# Reshaping a minibinder's interface with a Uma2 family endonuclease

The target was a bacterial Uma2 family endonuclease, possibly a single domain of the full protein. Its binding site comprised a helix, a neighboring strand and the loops around them.

Target sequence: MATRPEEKRWTYSEFARLPDDGKRYEVIAGELYVSPSPLTRHQLVSQRLNRQLDEFVEQHDLGWVLGAPVDVLFAEGNYMVPDLIFVRRERVGIISDRGIEAAPDLIIEIASPSSARIDRGPKLQQYMRFGVPLYWVVDPDAGHVEVHELLGSQAEPLIEAETLTWTPVPSGPTLTIEVPPLFRGFE

Starting minibinder, 64 residues: LSAFQRSVMGDEEKWKALTKALQEASGGDDDLEYKILYAFMNSDTAEELAAKVKKLVKEFEAAQ

The predicted pose of the binder on its target:
């Protein structure tokens, strides 16, 4: 059996020079992934989440919510572009002009048929490896949010189909989000 | 995190070896893969992880 050749390791310079052609480029564990532009339903879910999260964190001065395109630059060979992220105010030092230089406090990926396996596989694995404490996989087709407390003692993710709660800063205020309204279509 | 978890998570080659082994043990089943990955996060030693993985796979096969 022949040895597999070493895979190319992506530098940030190489990543930053990828084309601006309407596709999303990510490097996950040294491998390049290319995704089409998000569906409009995906964009609607993202906007509804972003509005609620951003309004809450701004009201309570908790930090920053940023949406795609925002690069999260974990390490060489690991450059991801999640749909939404949150960084606590005291961790402002990880925010740079080029993107987020360490694990955000929350990452949100909104699943689609073309991305769902990546969100639950390679991305989940790398987010865990790099110490992202909280990871949401928002699944409009299934009608729920998978809540991954990646550094906690859970045996499996929590599935939230009705309400989703979020306490961004320990001992701080809690946001409650109604889940089904996130997924209302164009009516 | 335990010293075991930090050693594996901090070393790209060890992490790749772990995740490949877990994917193979799961047989490509997403739900089993999640459980095994979380078993790693709840294990302080490689021996403890191996025992948890063996139990999880056995339970999964019995439920088929």
């Amino acid at each position: 059996m022949a040895t597999r050749p070493e895979e190319k390791r992506w530098t940030y310079s190489e990543f930053a020079r990828l084309p601006d052609d309407g596709k999303r480029y990510e490097v996950i564990a040294g491998e390049l992934y290319v995704s089409p532009s998000p569906l409009t339903r995906h964009q609607l879910v993202s906007q509804r989440l972003n509005r609620q999260l951003d309004e809450f964190v701004e009201q309570h001065d908790l930090g920053w919510v940023l949406g795609a395109p925002v690069d999260v630059l974990f390490a060489e060979g690991n450059y991801m572009v999640p749909d939404l992220i949150f960084v606590r105010r005291e961790r402002v030092g990880i925010i740079s002009d080029r993107g987020i230089e360490a694990a955000p406090d929350l990452i949100i990926e909104i699943a689609s048929p073309s991305s769902a396996r990546i969100d639950r596989g390679p991305k989940l694995q790398q987010y865990m490896r790099f110490g992202v404490p909280l990871y949401w996989v928002v699944d409009p087709d299934a009608g729920h949010v998978e809540v991954h407390e990646l550094l906690g003692s859970q045996a499996e993710p929590l599935i939230e189909a009705e309400t989703l709660t979020w306490t961004p800063v320990p001992s701080g205020p809690t946001l409650t989000i109604e889940v089904p309204p996130l997924f209302r279509g164009f009516e | 995190l335990s010293a075991f978890q930090r050693s594996v998570m901090g070393d790209e080659e060890k992490w790749k070896a772990l995740t490949k082994a877990l994917q193979e043990a799961s047989g490509g089943d997403d739900d089993l893969e999640y459980k095994i990955l979380y078993a790693f996060m709840n294990s302080d030693t490689a021996e403890e992880l191996a025992a948890k993985v063996k139990k999880l796979v056995k339970e999964f096969e019995a439920a088929q």

All structures were computed, and outcomes describe the quality of a predicted interface, without support from experiment. Each trial added one mutation to the parent, the best design up to that point.

## Along the target's helix and adjoining loop

Trial 1 introduced D11Y in a binder loop, where the aspartate had only grazed target R129. The result was a large predicted loss. The variant could not be placed reliably on the target. So faint a contact does not explain this, though the aspartate may have supported the loop's shape.

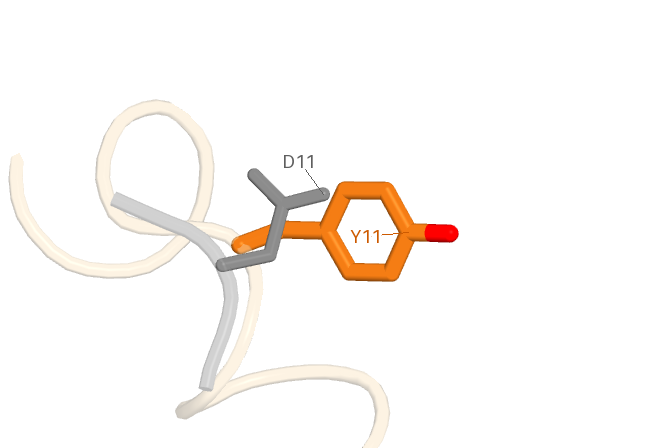
D11Y laid onto the parent's pose, with the old side chain gray and the new one orange; target residues, blue in close-ups, are too distant to appear here. Here and below, any dashes link polar atoms that lie close in one sampled model; a bond that most other predictions lack is treated as absent in the text.

In trial 2, N42Q lengthened a helix 3 residue that had rested against target S153 and hydrogen-bonded to the backbone of target Q154. The predicted effect was neutral, and the parent was retained. Glutamine gave up the S153 contact but kept the hydrogen bond, suggesting that either amide could serve this loop.

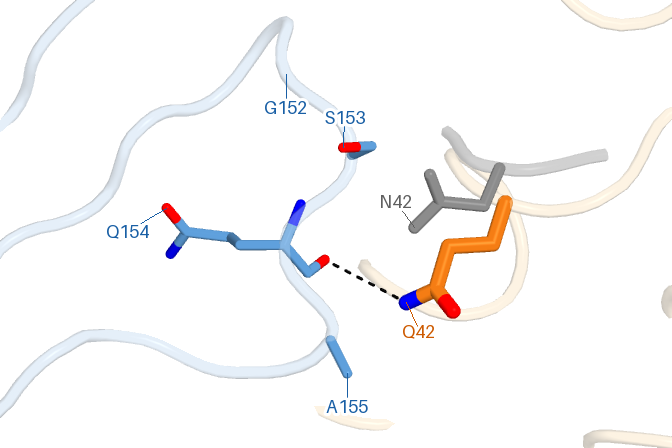
N42Q beside target G152, S153, Q154 and A155.

Trial 3 tested L37I, also in helix 3, where leucine had nestled against target L124 and M128. The modelled interface deteriorated sharply, leaving no dependable pose. Isoleucine is similarly hydrophobic but branches closer to the backbone, so this patch probably depended on leucine's shape.

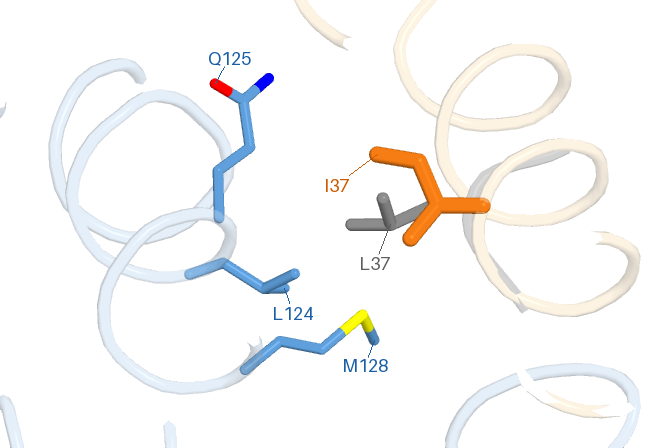
L37I laid onto the parent's pose, with target L124, Q125 and M128.

Trial 4, W15D, replaced a helix 2 tryptophan that had lain across target Q125, M128 and R129 and hydrogen-bonded to Q126. The variant greatly underperformed in silico. No credible binding mode emerged, likely because a small carboxylate could replace neither the broad ring nor its hydrogen-bond donor.

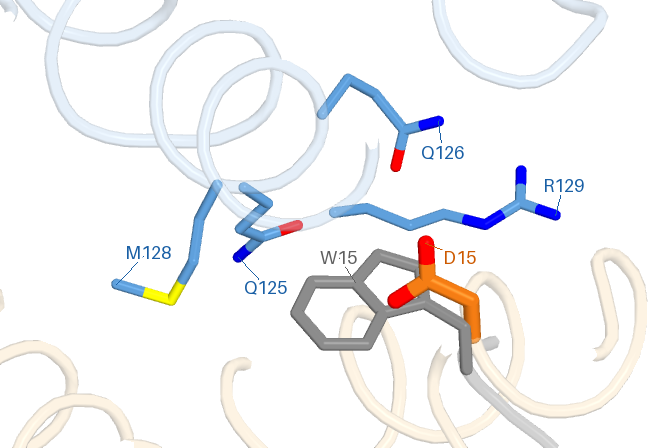
W15D laid onto the parent's pose, with target Q125, Q126, M128 and R129.

Trial 5 returned to the asparagine contacting target S153 and Q154, this time with N42D. The predicted effect was strongly negative, and the binder's placement became uncertain. Unlike asparagine and glutamine, aspartate cannot donate a side-chain hydrogen bond to a backbone carbonyl, so the position seemed to need a neutral amide.

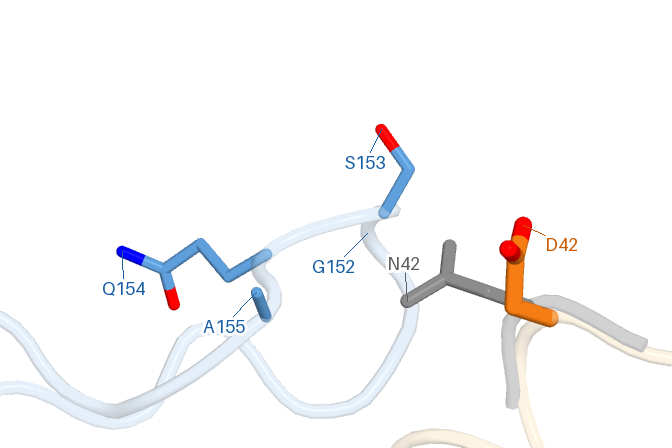
N42D near target G152, S153, Q154 and A155.

In trial 6, L37E put an acid in place of the leucine touching target L124 and M128. A large predicted loss followed, with no trustworthy pose. Burying a charge against these nonpolar residues was probably costly. Taken with L37I, this suggested that both chemistry and shape mattered.

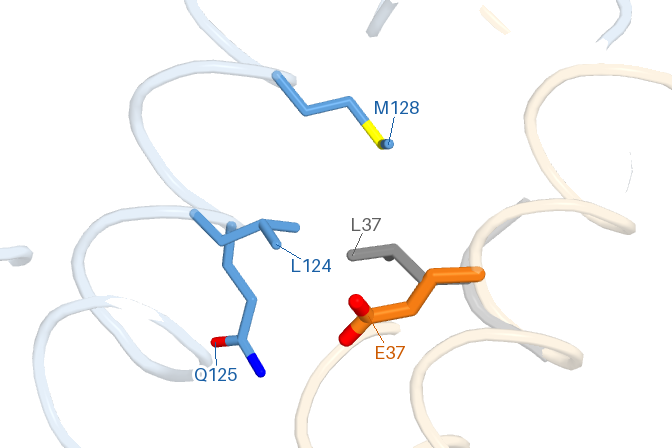
L37E overlaid on the parent's pose, with target L124, Q125 and M128.

## Around the rim of the site

Trial 7 made K35N in helix 3, where lysine had lightly brushed target A155 and E156. The modelled interface deteriorated severely, and no reliable complex was obtained. Those slight contacts offer little explanation, but lysine may have supplied attraction to E156, and asparagine is less suited to helices.

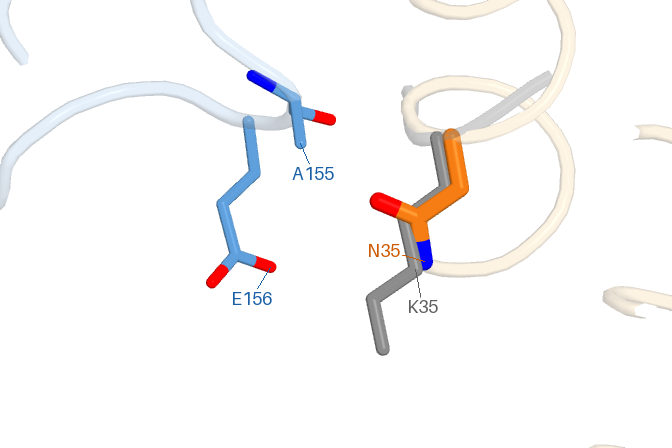
K35N overlaid on the parent's pose, with target A155 and E156.

Trial 8 examined M9L in helix 1, where methionine had leaned on target R129 and hydrogen-bonded to it through its own backbone. This variant underperformed in silico by a wide margin and lacked a convincing pose. Since leucine offers the same backbone groups, methionine's reach and flexibility were the likelier requirement.

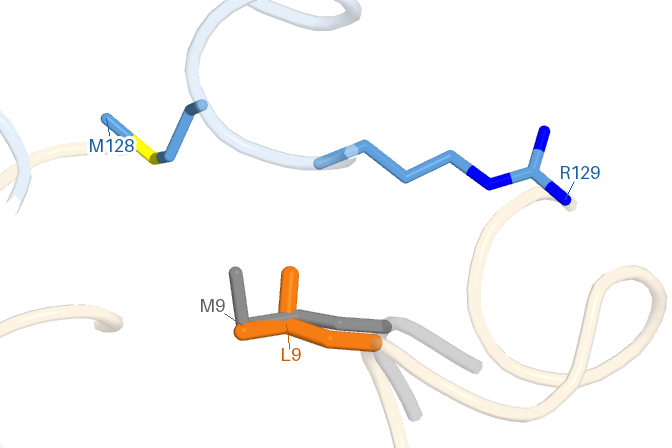
M9L next to target M128 and R129.

With D11S, trial 9 revisited the loop aspartate at the fringe of target R129. The predicted loss was large, and the pose was again unresolved. Because both small serine and bulky tyrosine failed, size alone was an unlikely cause. Aspartate's charge, or its ability to stabilize the start of helix 2, may have mattered.

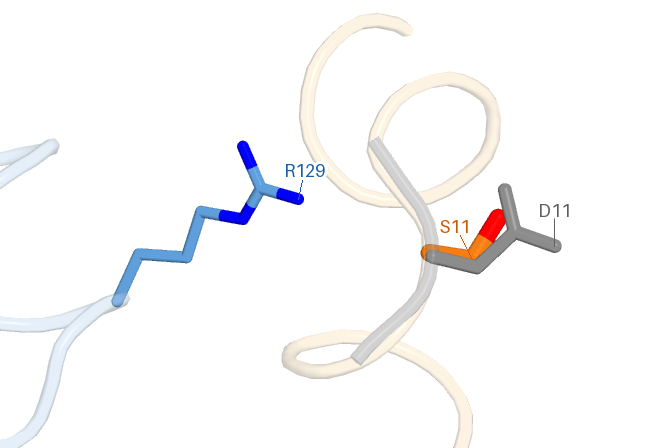
D11S with target R129.

## On and behind the contact faces of helices 2 and 3

Trial 10, E33M, exchanged a helix 3 glutamate that had hydrogen-bonded to target Q125. It produced a large predicted gain and became the parent. Methionine only skimmed Q125, while binder E12 gained packing against target A29 and hydrogen bonds to target N78 and Q126. Removing a charge that was costly to shield from water may have let the binder settle better.

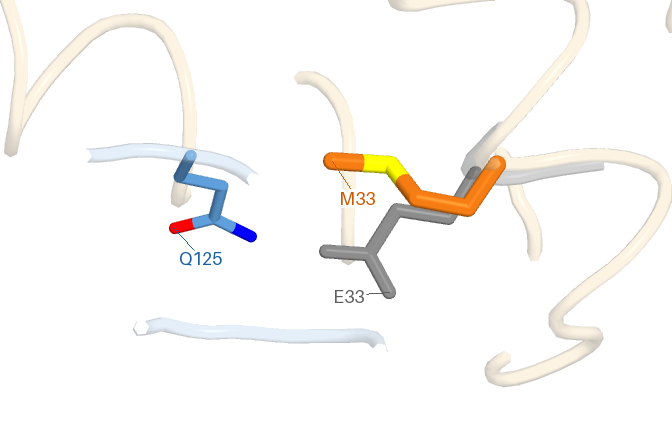
E33M beside target Q125.

Trial 11 made I36L at a helix 3 position with no persistent target contact. The modelled interface improved, and the mutation was carried forward alongside E33M. Leucine also made no lasting contact, while binder E12 lost its hydrogen bond to target Q126 and binder Y38 lost its packing against target P157. The contacts did not explain the gain; better helix stability or internal packing is a possibility.

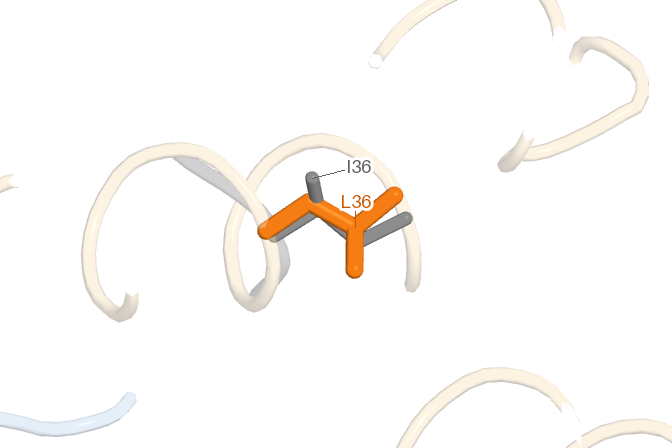
I36L, with no target residue near enough to be drawn.

In trial 12, Y38S removed a helix 3 ring that had touched target M128, L150, Q154, A155 and E156 and hydrogen-bonded to H148. The predicted effect was strongly negative, so tyrosine stayed. Serine hydrogen-bonded to the backbone of target Q154, but binder N42 lost its own bond there, and binder Y34 traded contacts with target R120 and E146 for new ones with H148, A155 and E156. These rearrangements apparently could not replace the ring's broad packing.

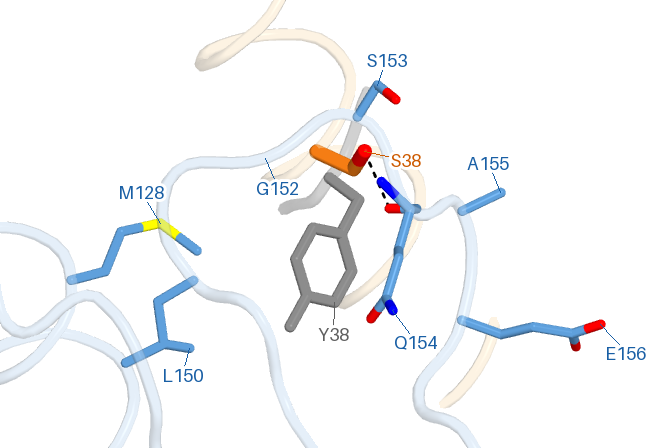
Y38S among target M128, L150, G152, S153, Q154, A155 and E156.

Trial 13 introduced A21I in helix 2, where alanine had made no sustained contact with the target. The modelled interface was essentially unchanged, and the parent was kept. Isoleucine did not engage the target either, suggesting that extra bulk was tolerated here but offered nothing.

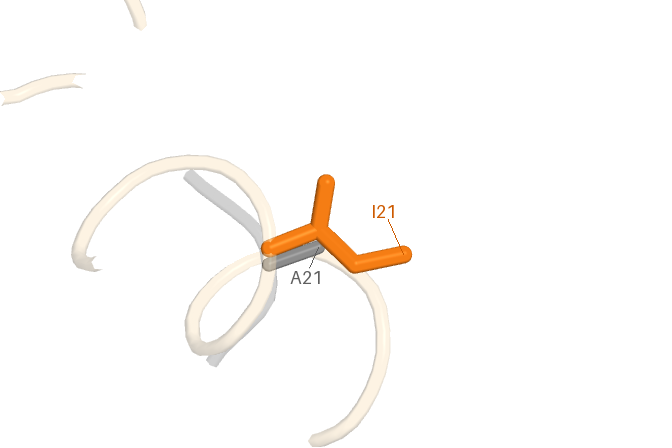
A21I, with no target residue within drawing distance.

## The two ends of the interface

Trial 14 tested E12Y in helix 2. In the parent, this glutamate had formed salt bridges with target R9 and R129, packed against R129 and hydrogen-bonded to target N78. The variant underperformed in silico and was set aside. Tyrosine lay against target E6, E7, A29 and R129, binder K16 gained a salt bridge to target E6, and binder Y38 again touched target P157. The added contacts probably failed to make up for losing an acid between the arginines.

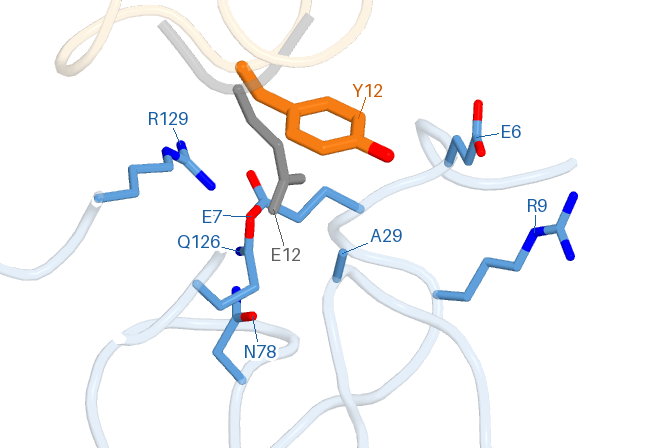
E12Y with target E6, E7, R9, A29, N78, Q126 and R129.

Trial 15, Y34I, changed a helix 3 tyrosine that had packed against target R120, L124, H148 and P157 and hydrogen-bonded to E146. The predicted effect was positive, and the mutation was kept. Isoleucine still touched R120, L124 and P157. Binder D30 and D31 gained salt bridges to target R117 and R120, respectively, and binder L37 reached target Q125, although binder E12 let go of target N78 and R129. The smaller side chain may have allowed this end of helix 3 to approach the arginines.

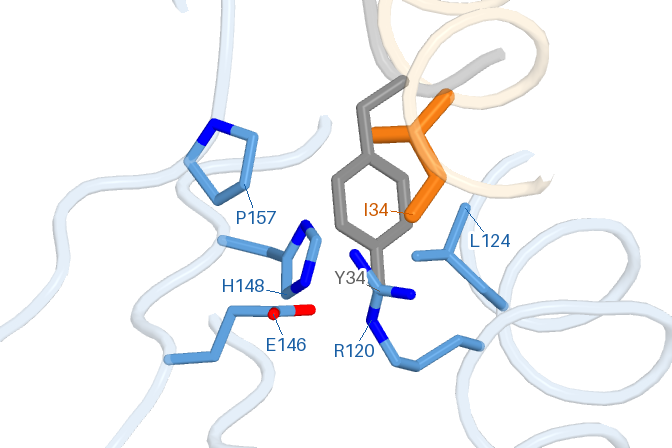
Y34I with target R120, L124, E146, H148 and P157.

## The interface as a whole

The best design combined E33M, Y34I and I36L, and it far outperformed the starting minibinder in silico, with a confidently predicted interface.

Final sequence: LSAFQRSVMGDEEKWKALTKALQEASGGDDDLMIKLLYAFMNSDTAEELAAKVKKLVKEFEAAQ

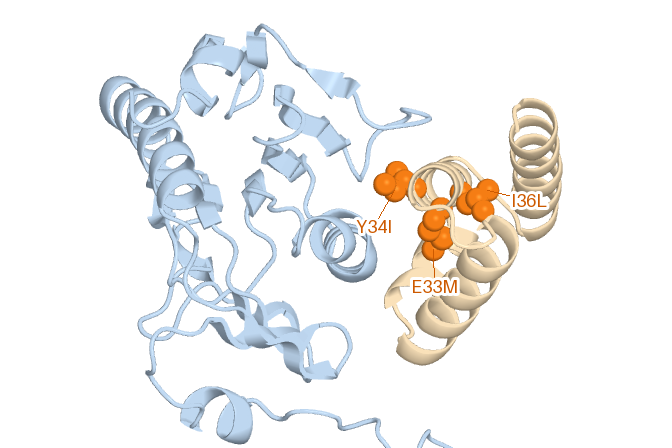
The final complex, with the target pale blue, the binder pale orange and the side chains changed by E33M, Y34I and I36L as orange spheres.

The predictions favored a binder that surrounded target M128 with large hydrophobic side chains: tryptophan at 15, leucine at 37 and tyrosine at 38, joined by the untested M41. Around this center, they preferred methionine at binder position 9 against target R129, and a neutral amide at 42 for the backbone of target Q154. Complementary charges lined the final rim, where binder E12, K16, D30, D31 and K35 paired with target R9, E7, R117, R120 and E156, respectively, though only E12 and K35 were varied.

On helix 3, the models also favored methionine over glutamate at 33, compact isoleucine over tyrosine at 34, and leucine over isoleucine at 36. They argued against small polar replacements for the binder's rings at 15 and 38, acids at 37 or 42, and giving up D11, E12 or K35. Even conservative hydrophobic swaps at 9 and 37 brought large predicted losses, so those positions appeared to need a particular shape as well as nonpolar character.